A phenylalanine near the middle of a run of five marks this site, an aromatic stretch of strand with lysines and arginines around it. It belongs to the target, a Nudix hydrolase domain-containing protein from Candidatus Woesebacteria, and the binder is an antibody Fv. Nothing here is measured: every structure and every effect on binding comes from computation.

Target sequence: MGEGKTKKPLKREFSAGGVVFKRVKVLWLIIKPTGTDRWQLPKGKIDEGESSEKTAVREVEEEGGIRAKVIQKIGSEQFFFFFEGNRILKTVLFYLMEYISGNPKNHDKEVSESIFLDFNEALDKLTFKNEKEILKKAKELFERPVPSESWHLPL

Starting binder: VH: DVQLVESGGGLVQPGGSRKLSCAASGFKFSGYWMHWVRQAPEMGLEWVAYIGYDGDNKYYGDTVKGRFTISRDNPKNTLFLQMTSLRSEDTAMYYCARAGGDEFQSFGAFDYWGQGTSVTVSS VL: NIMLTQSPSSLAVSAGERVTMSCKSTQSLYESDIKINFLAWYQQKPGQSPKLLIYWASTRYSGVPDRFTGSGSGTDFTLTINSVQPEDLAVYYCHQSSDGFTFGGGTKLEIK

Predicted complex (target, then binder):
Amino acid sequence: MGEGKTKKPLKREFSAGGVVFKRVKVLWLIIKPTGTDRWQLPKGKIDEGESSEKTAVREVEEEGGIRAKVIQKIGSEQFFFFFEGNRILKTVLFYLMEYISGNPKNHDKEVSESIFLDFNEALDKLTFKNEKEILKKAKELFERPVPSESWHLPL
Amino acid sequence: DVQLVESGGGLVQPGGSRKLSCAASGFKFSGYWMHWVRQAPEMGLEWVAYIGYDGDNKYYGDTVKGRFTISRDNPKNTLFLQMTSLRSEDTAMYYCARAGGDEFQSFGAFDYWGQGTSVTVSS
Amino acid sequence: NIMLTQSPSSLAVSAGERVTMSCKSTQSLYESDIKINFLAWYQQKPGQSPKLLIYWASTRYSGVPDRFTGSGSGTDFTLTINSVQPEDLAVYYCHQSSDGFTFGGGTKLEIK
């Protein structure tokens, strides 16, 4: 009988990433992590003391090989997984970002490919269903910039 | 069509060993947490172990910790359970189960189960 | 460990009747920040492996008929079959994933 044992708390992880576009020949950045067959948006864990915006800029530079500026917040996604017996709620904040400079080939070693593609190619290539929805929302905001408030993908 | 097919069960003596396999098809196996769950007539359903989609994140139930090892071969779409130091209370139907949710997620329930493979530990 | 107690252990009803069955947990399965109960329901027909019906206490899994409804929160949960069909003959299990993974003892449903 396990009565009296304290239930493990829900653990939370926070990440931030960017949906980066080039304005000329409107193209969108996606990356392929080293050792995987999956394509994703650049993102990573928020470092202690770092804002989510700064995290998005940093991860885009590290994983994408390029510098970009934040235009506005797109929204977030949340999902669950289990790690070492703990439930983890992961939250990823995404920013719409505009390319400034750099070459995607300058990505770090954690990524094997970084590439700008047109919207339909990027959408088809992205592995994660949630990131496809983030990319769609990014395109909407690119075409009709409006103040974005707390848009979230449902769990 | 998602399919999970267990094999490797059978009769084994107490203290013996057995390795179970689960062949997966119809989905991207490397994107899902996988579980072993067992069912005994008198004890019902008992969760045994899980393994993360990349093979490193492993966790075991208290009754099997230290005796069972979960593993996976993602290129071959196969999940394994290595059982050692088997006891009579390990007698059960062993199911391979997929964690429900989108790829790389888990909503805490098992959306597909195999047909099971039977393990009987008897002198 | 979180223990789950299901009741009744068995019941028999006529086709078309409404059925309810209970699952009670020794600890709350509710996470207030996200408003989710980590409880699922499975159906196991004779000679078959379990099939997922409900997760997060009340979310119907894809392809599950509308007559299956999950409700409850915290420590008390209910599975309801609004109009029982002959093919609903099964054992129904609840399952928690709030801390570890634990199953209830099952409720056997028979059709008169």

Binder residues carry HC or LC for the heavy or light chain, and unprefixed residues are the target's. Numbering runs sequentially along each chain, without an antibody scheme. Each round is compared with the parent sequence, meaning the best design so far.

Round 1 changes HC glutamate 103 to glycine in CDR-H3. The glutamate only grazes Thr127 and Phe128. Put simply, the substitution is predicted to make the binder stick more tightly, and it enters the parent sequence. The glycine just brushes Lys129 and Asn130, but HC Tyr53 now meets Phe128, HC Gln105 reaches Phe80, and HC Trp33 trades Phe81 for Phe83. Removing a side chain that does little may let the loop and its neighbours settle better.

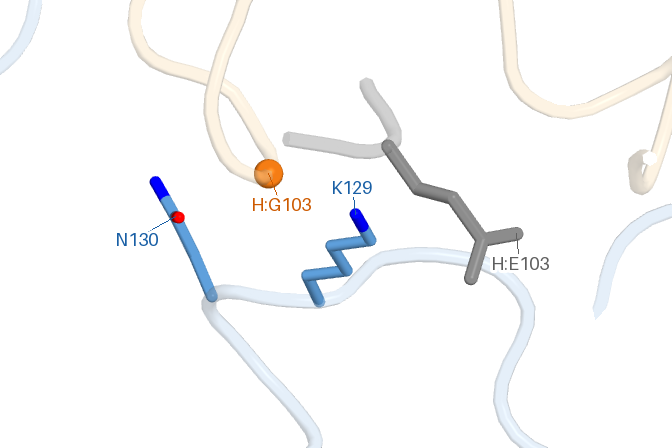
HC glutamate 103 to glycine near Lys129 and Asn130, with the old binder laid onto the new pose, the old residue gray, the new one orange and the target's residues blue. The close-ups each come from a single predicted structure, whose polar contacts are dashed; only those that persist from model to model count as bonds in the text.

Round 2 takes HC glycine 103 to arginine, replacing the residue that skims Lys129 and Asn130. Relative to the parent sequence, arginine seems to disfavor complex formation in the model, so glycine stays. The arginine forms salt bridges with Glu77 and Glu131 and lies against Phe79 and Phe128, but it also approaches positively charged Lys43, and HC Phe104 loses Phe128. Repulsion may contribute, though with both glutamate and arginine trailing glycine, a need for smallness or flexibility is the simpler inference.

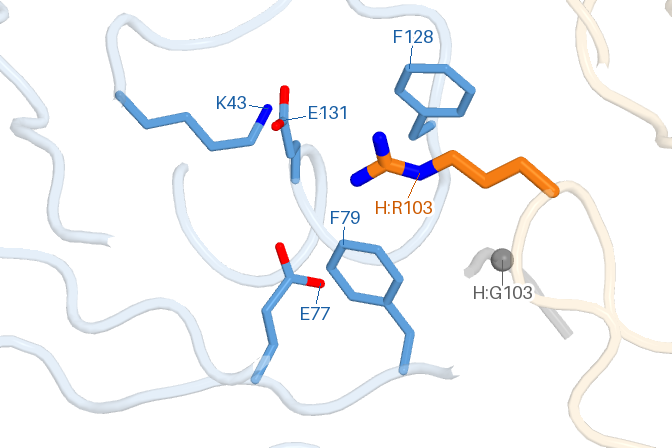
HC glycine 103 to arginine, overlaid on the new pose, with Lys43, Glu77, Phe79, Phe128 and Glu131.

Round 3 changes LC aspartate 99 to asparagine in CDR-L3. The aspartate rests against Lys7 and Lys8 and hydrogen-bonds to the Lys8 backbone. Where this substitution is made, predicted affinity is about preserved, and the parent sequence stands. The asparagine holds no lasting contact, while the backbone of LC Tyr30 gains a hydrogen bond to Lys7. Such rearrangements may offset the loss.

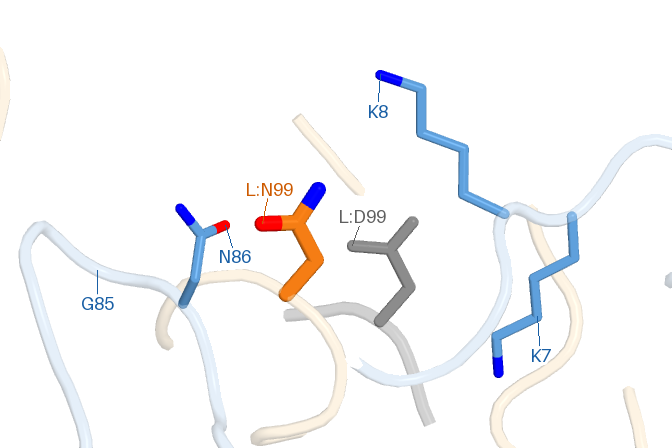
LC aspartate 99 to asparagine, with Lys7, Lys8, Gly85 and Asn86.

Round 4 changes HC aspartate 54 to tryptophan in CDR-H2, where the aspartate touches Thr36 and forms a salt bridge with Arg38. Upon substitution, the complex is predicted to form about as readily, and aspartate is retained. The tryptophan lies against both of the same residues, so ring contact plausibly stands in for the charge pair.

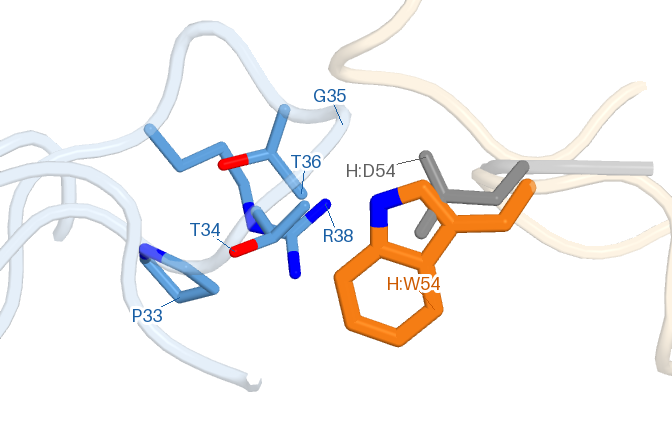
HC aspartate 54 to tryptophan, overlaid on the new pose, with Pro33 through Thr36 and Arg38.

Round 5 changes HC lysine 28 to tryptophan in CDR-H1. The lysine leans on Thr127. Tryptophan versus the parent sequence: weaker predicted binding, and not kept. The ring sits against Asp37 and Arg38 instead, while HC Tyr53 loses Phe128 and HC Phe104 loses Asn130 and Glu131. The cost probably comes from a looser hold on that part of the target.

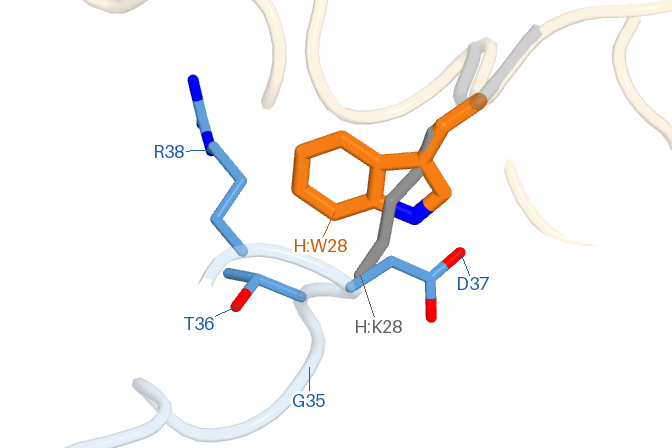
HC lysine 28 to tryptophan, overlaid on the new pose, with Gly35, Thr36, Asp37 and Arg38.

Round 6 shortens HC glutamine 105 to asparagine in CDR-H3. The glutamine lies across Phe79 and Phe80. In short, the binder is expected to stick less tightly, so glutamine stays. Asparagine makes only glancing contact with Phe80 and Phe82. It has the same amide but one methylene fewer, which suggests that reach to the aromatic strand matters here.

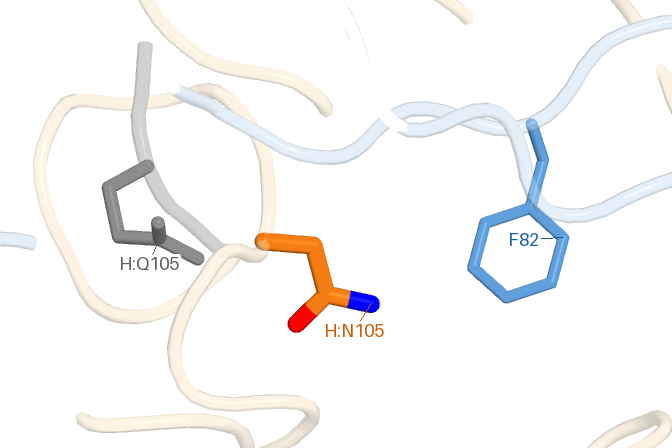
HC glutamine 105 to asparagine, overlaid on the new pose, with Phe82.

Round 7 changes LC threonine 59 to asparagine in CDR-L2. The threonine has no consistent contact with the target. Against the parent sequence, the substitution appears to favor complex formation in the model, and it is carried forward. The asparagine also lacks a steady partner. Elsewhere HC Asp102 picks up Lys129, but the contacts do not really explain the gain.

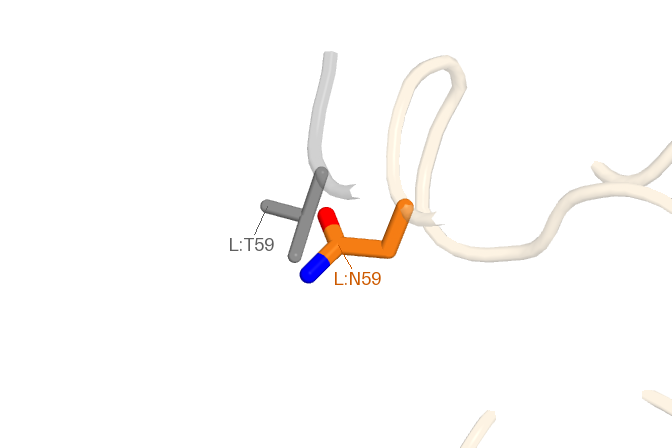
LC threonine 59 to asparagine, with no target residue near enough to draw.

Round 8 changes HC serine 30 to arginine in CDR-H1, where the serine touches Asp37. With arginine in place, computed affinity slips, and serine remains. The arginine keeps the contact and adds a salt bridge to Asp37, so the contacts leave the decline unexplained. Desolvating and ordering a long side chain may cost more than the bridge returns.

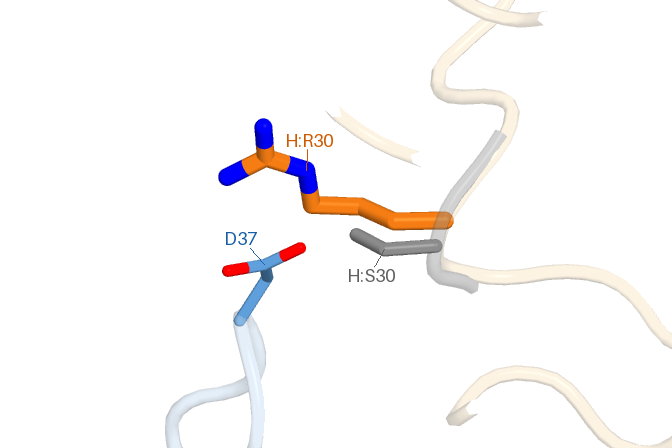
HC serine 30 to arginine, with Asp37.

Round 9 changes HC tryptophan 33 to tyrosine in CDR-H1. The tryptophan presses against Phe82 and Phe83. After this substitution the complex is predicted to form more readily, and tyrosine joins the parent sequence. It stays against Phe82 and hydrogen-bonds to that residue's backbone. HC Asn57 also recovers hydrogen bonds to the backbone of Phe82 and Glu84, although LC Ile34 leaves Phe80. The smaller ring with its hydroxyl seems to suit a strand offering both aromatic side chains and accessible backbone.

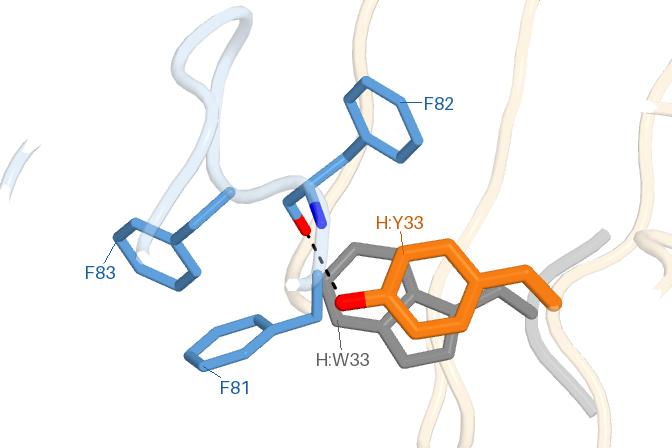
HC tryptophan 33 to tyrosine, with Phe81, Phe82 and Phe83.

Round 10 changes HC phenylalanine 107 to methionine in CDR-H3. The phenylalanine scarcely reaches Phe80. Methionine against the parent sequence: weaker by prediction, and set aside. It finds no steady contact, and HC Phe104 loses both Glu131 and its backbone hydrogen bond to Asn130. The ring at HC 107 may therefore brace the loop for its neighbours.

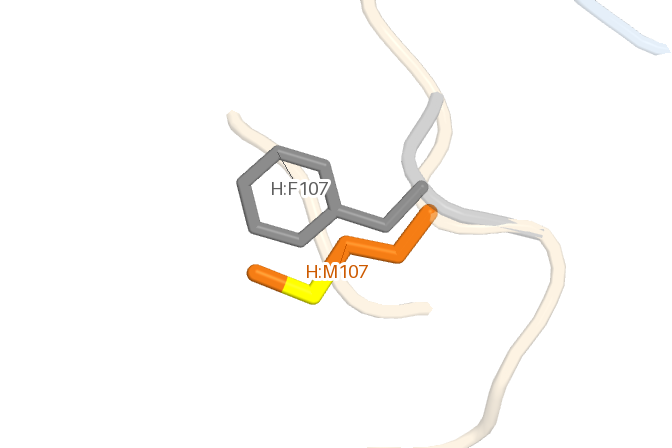
HC phenylalanine 107 to methionine, with no target residue within drawing range.

Round 11 changes LC serine 98 to alanine in CDR-L3. The serine hydrogen-bonds to Lys7 and, through its own backbone, to Arg87. Put simply, the modelled binder sticks much as before, and the parent sequence keeps serine. Alanine still touches Lys7 and preserves the backbone bond to Arg87, so the hydroxyl appears to add little.

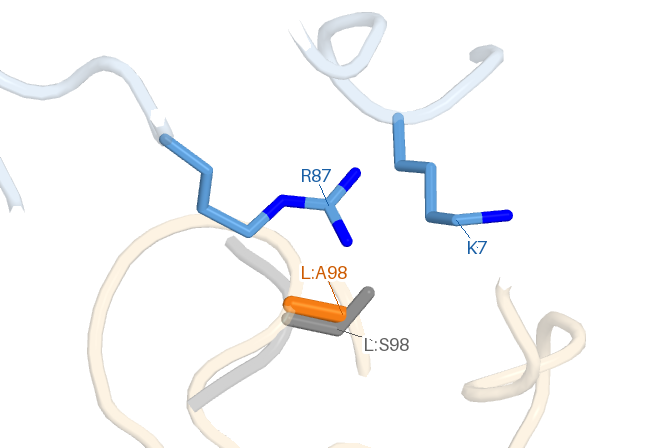
LC serine 98 to alanine, with Lys7 and Arg87.

Round 12 changes HC aspartate 102 to tyrosine in CDR-H3, where the aspartate sits against Lys129. Relative to the parent sequence, tyrosine is predicted to disfavor the complex and is dropped. It hardly meets Lys129, and HC Phe104 loses its hold on Asn130. A short acidic side chain probably suits the nearby lysine, whereas a bulky ring may displace the loop.

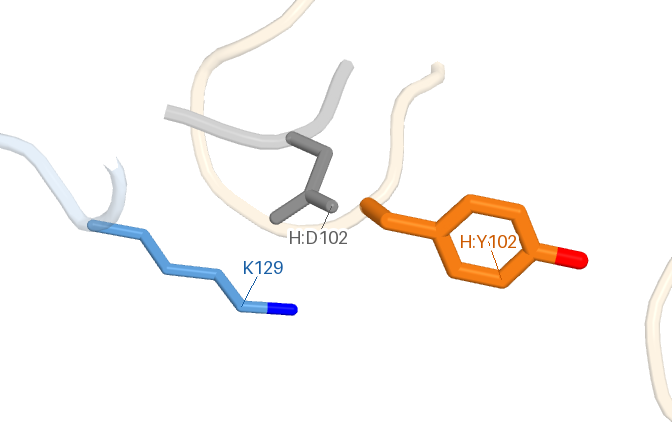
HC aspartate 102 to tyrosine, with Lys129.

Round 13 changes LC phenylalanine 101 to tyrosine in CDR-L3. The phenylalanine rests on Phe82. With this substitution, predicted affinity holds roughly level, and the parent sequence is unchanged. Tyrosine keeps the ring contact, while hydrogen bonding to the Phe80 backbone passes from HC Ser106 to HC Gln105. Either ring apparently serves.

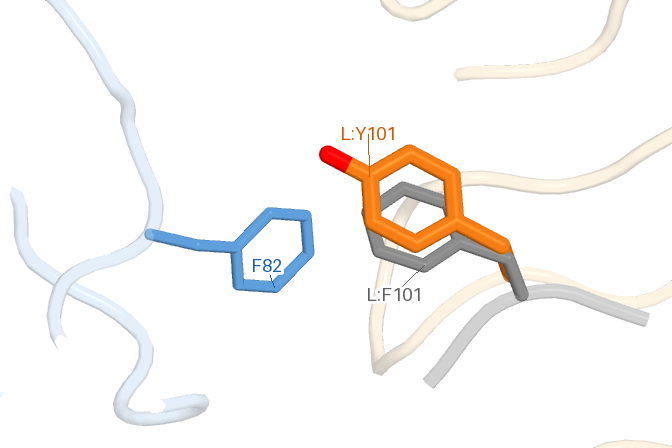
LC phenylalanine 101 to tyrosine, with Phe82.

Round 14 changes HC tyrosine 50 to arginine in CDR-H2. The tyrosine lies against Phe82 and hydrogen-bonds to the backbone of Glu84 and Gly85. Upon substitution, the complex is computed to form less readily, so tyrosine stays. Arginine still touches Phe82 but bonds to its backbone instead, and HC Tyr33 loses its hydrogen bond and ring contact there. The arginine likely competes with HC Tyr33 while abandoning the loop beyond the strand.

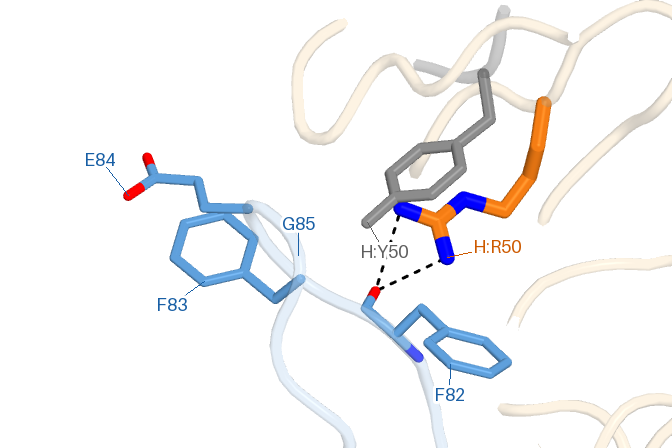
HC tyrosine 50 to arginine, with Phe82, Phe83, Glu84 and Gly85.

The best design overall combines HC glutamate 103 to glycine, LC threonine 59 to asparagine and HC tryptophan 33 to tyrosine. It is predicted to be far better than the starting binder, with moderate confidence in the modelled interface.

Final binder: VH: DVQLVESGGGLVQPGGSRKLSCAASGFKFSGYYMHWVRQAPEMGLEWVAYIGYDGDNKYYGDTVKGRFTISRDNPKNTLFLQMTSLRSEDTAMYYCARAGGDGFQSFGAFDYWGQGTSVTVSS VL: NIMLTQSPSSLAVSAGERVTMSCKSTQSLYESDIKINFLAWYQQKPGQSPKLLIYWASNRYSGVPDRFTGSGSGTDFTLTINSVQPEDLAVYYCHQSSDGFTFGGGTKLEIK

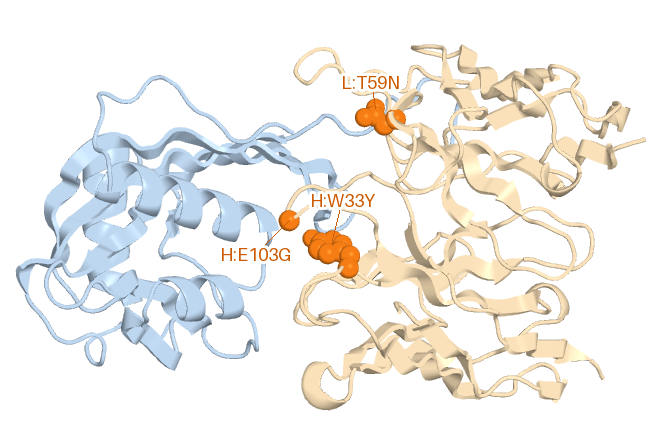
The whole final complex, with the target pale blue, the binder pale orange and the side chains that differ from the start as orange spheres.

The predictions favor a binder that covers the strand from Phe79 to Phe83 with rings and hydrogen-bonds to the backbone along and just beyond it. Tyrosines at HC 33 and HC 50 do both around Phe82, supported by HC Asn57 and either phenylalanine or tyrosine at LC 101. Glutamine at HC 105 reaches Phe79 and Phe80. LC Ile36, LC Phe38 and LC Trp56 also cover Phe80, and LC Glu31 and LC Asp33 pair with Arg87 and Arg12 respectively, though these positions go untested.

On the flank from Thr127 to Glu131, the predictions favor keeping HC Phe104 seated, with glycine at HC 103, aspartate at HC 102, phenylalanine at HC 107 and lysine at HC 28. They prefer asparagine at LC 59 for unclear reasons, and tolerate the substitutions tried at HC 54, LC 98 and LC 99. They disfavor large rings at HC 28 and HC 102, a shorter amide at HC 105, and arginine at HC 30, HC 50 or HC 103, even where it adds a salt bridge.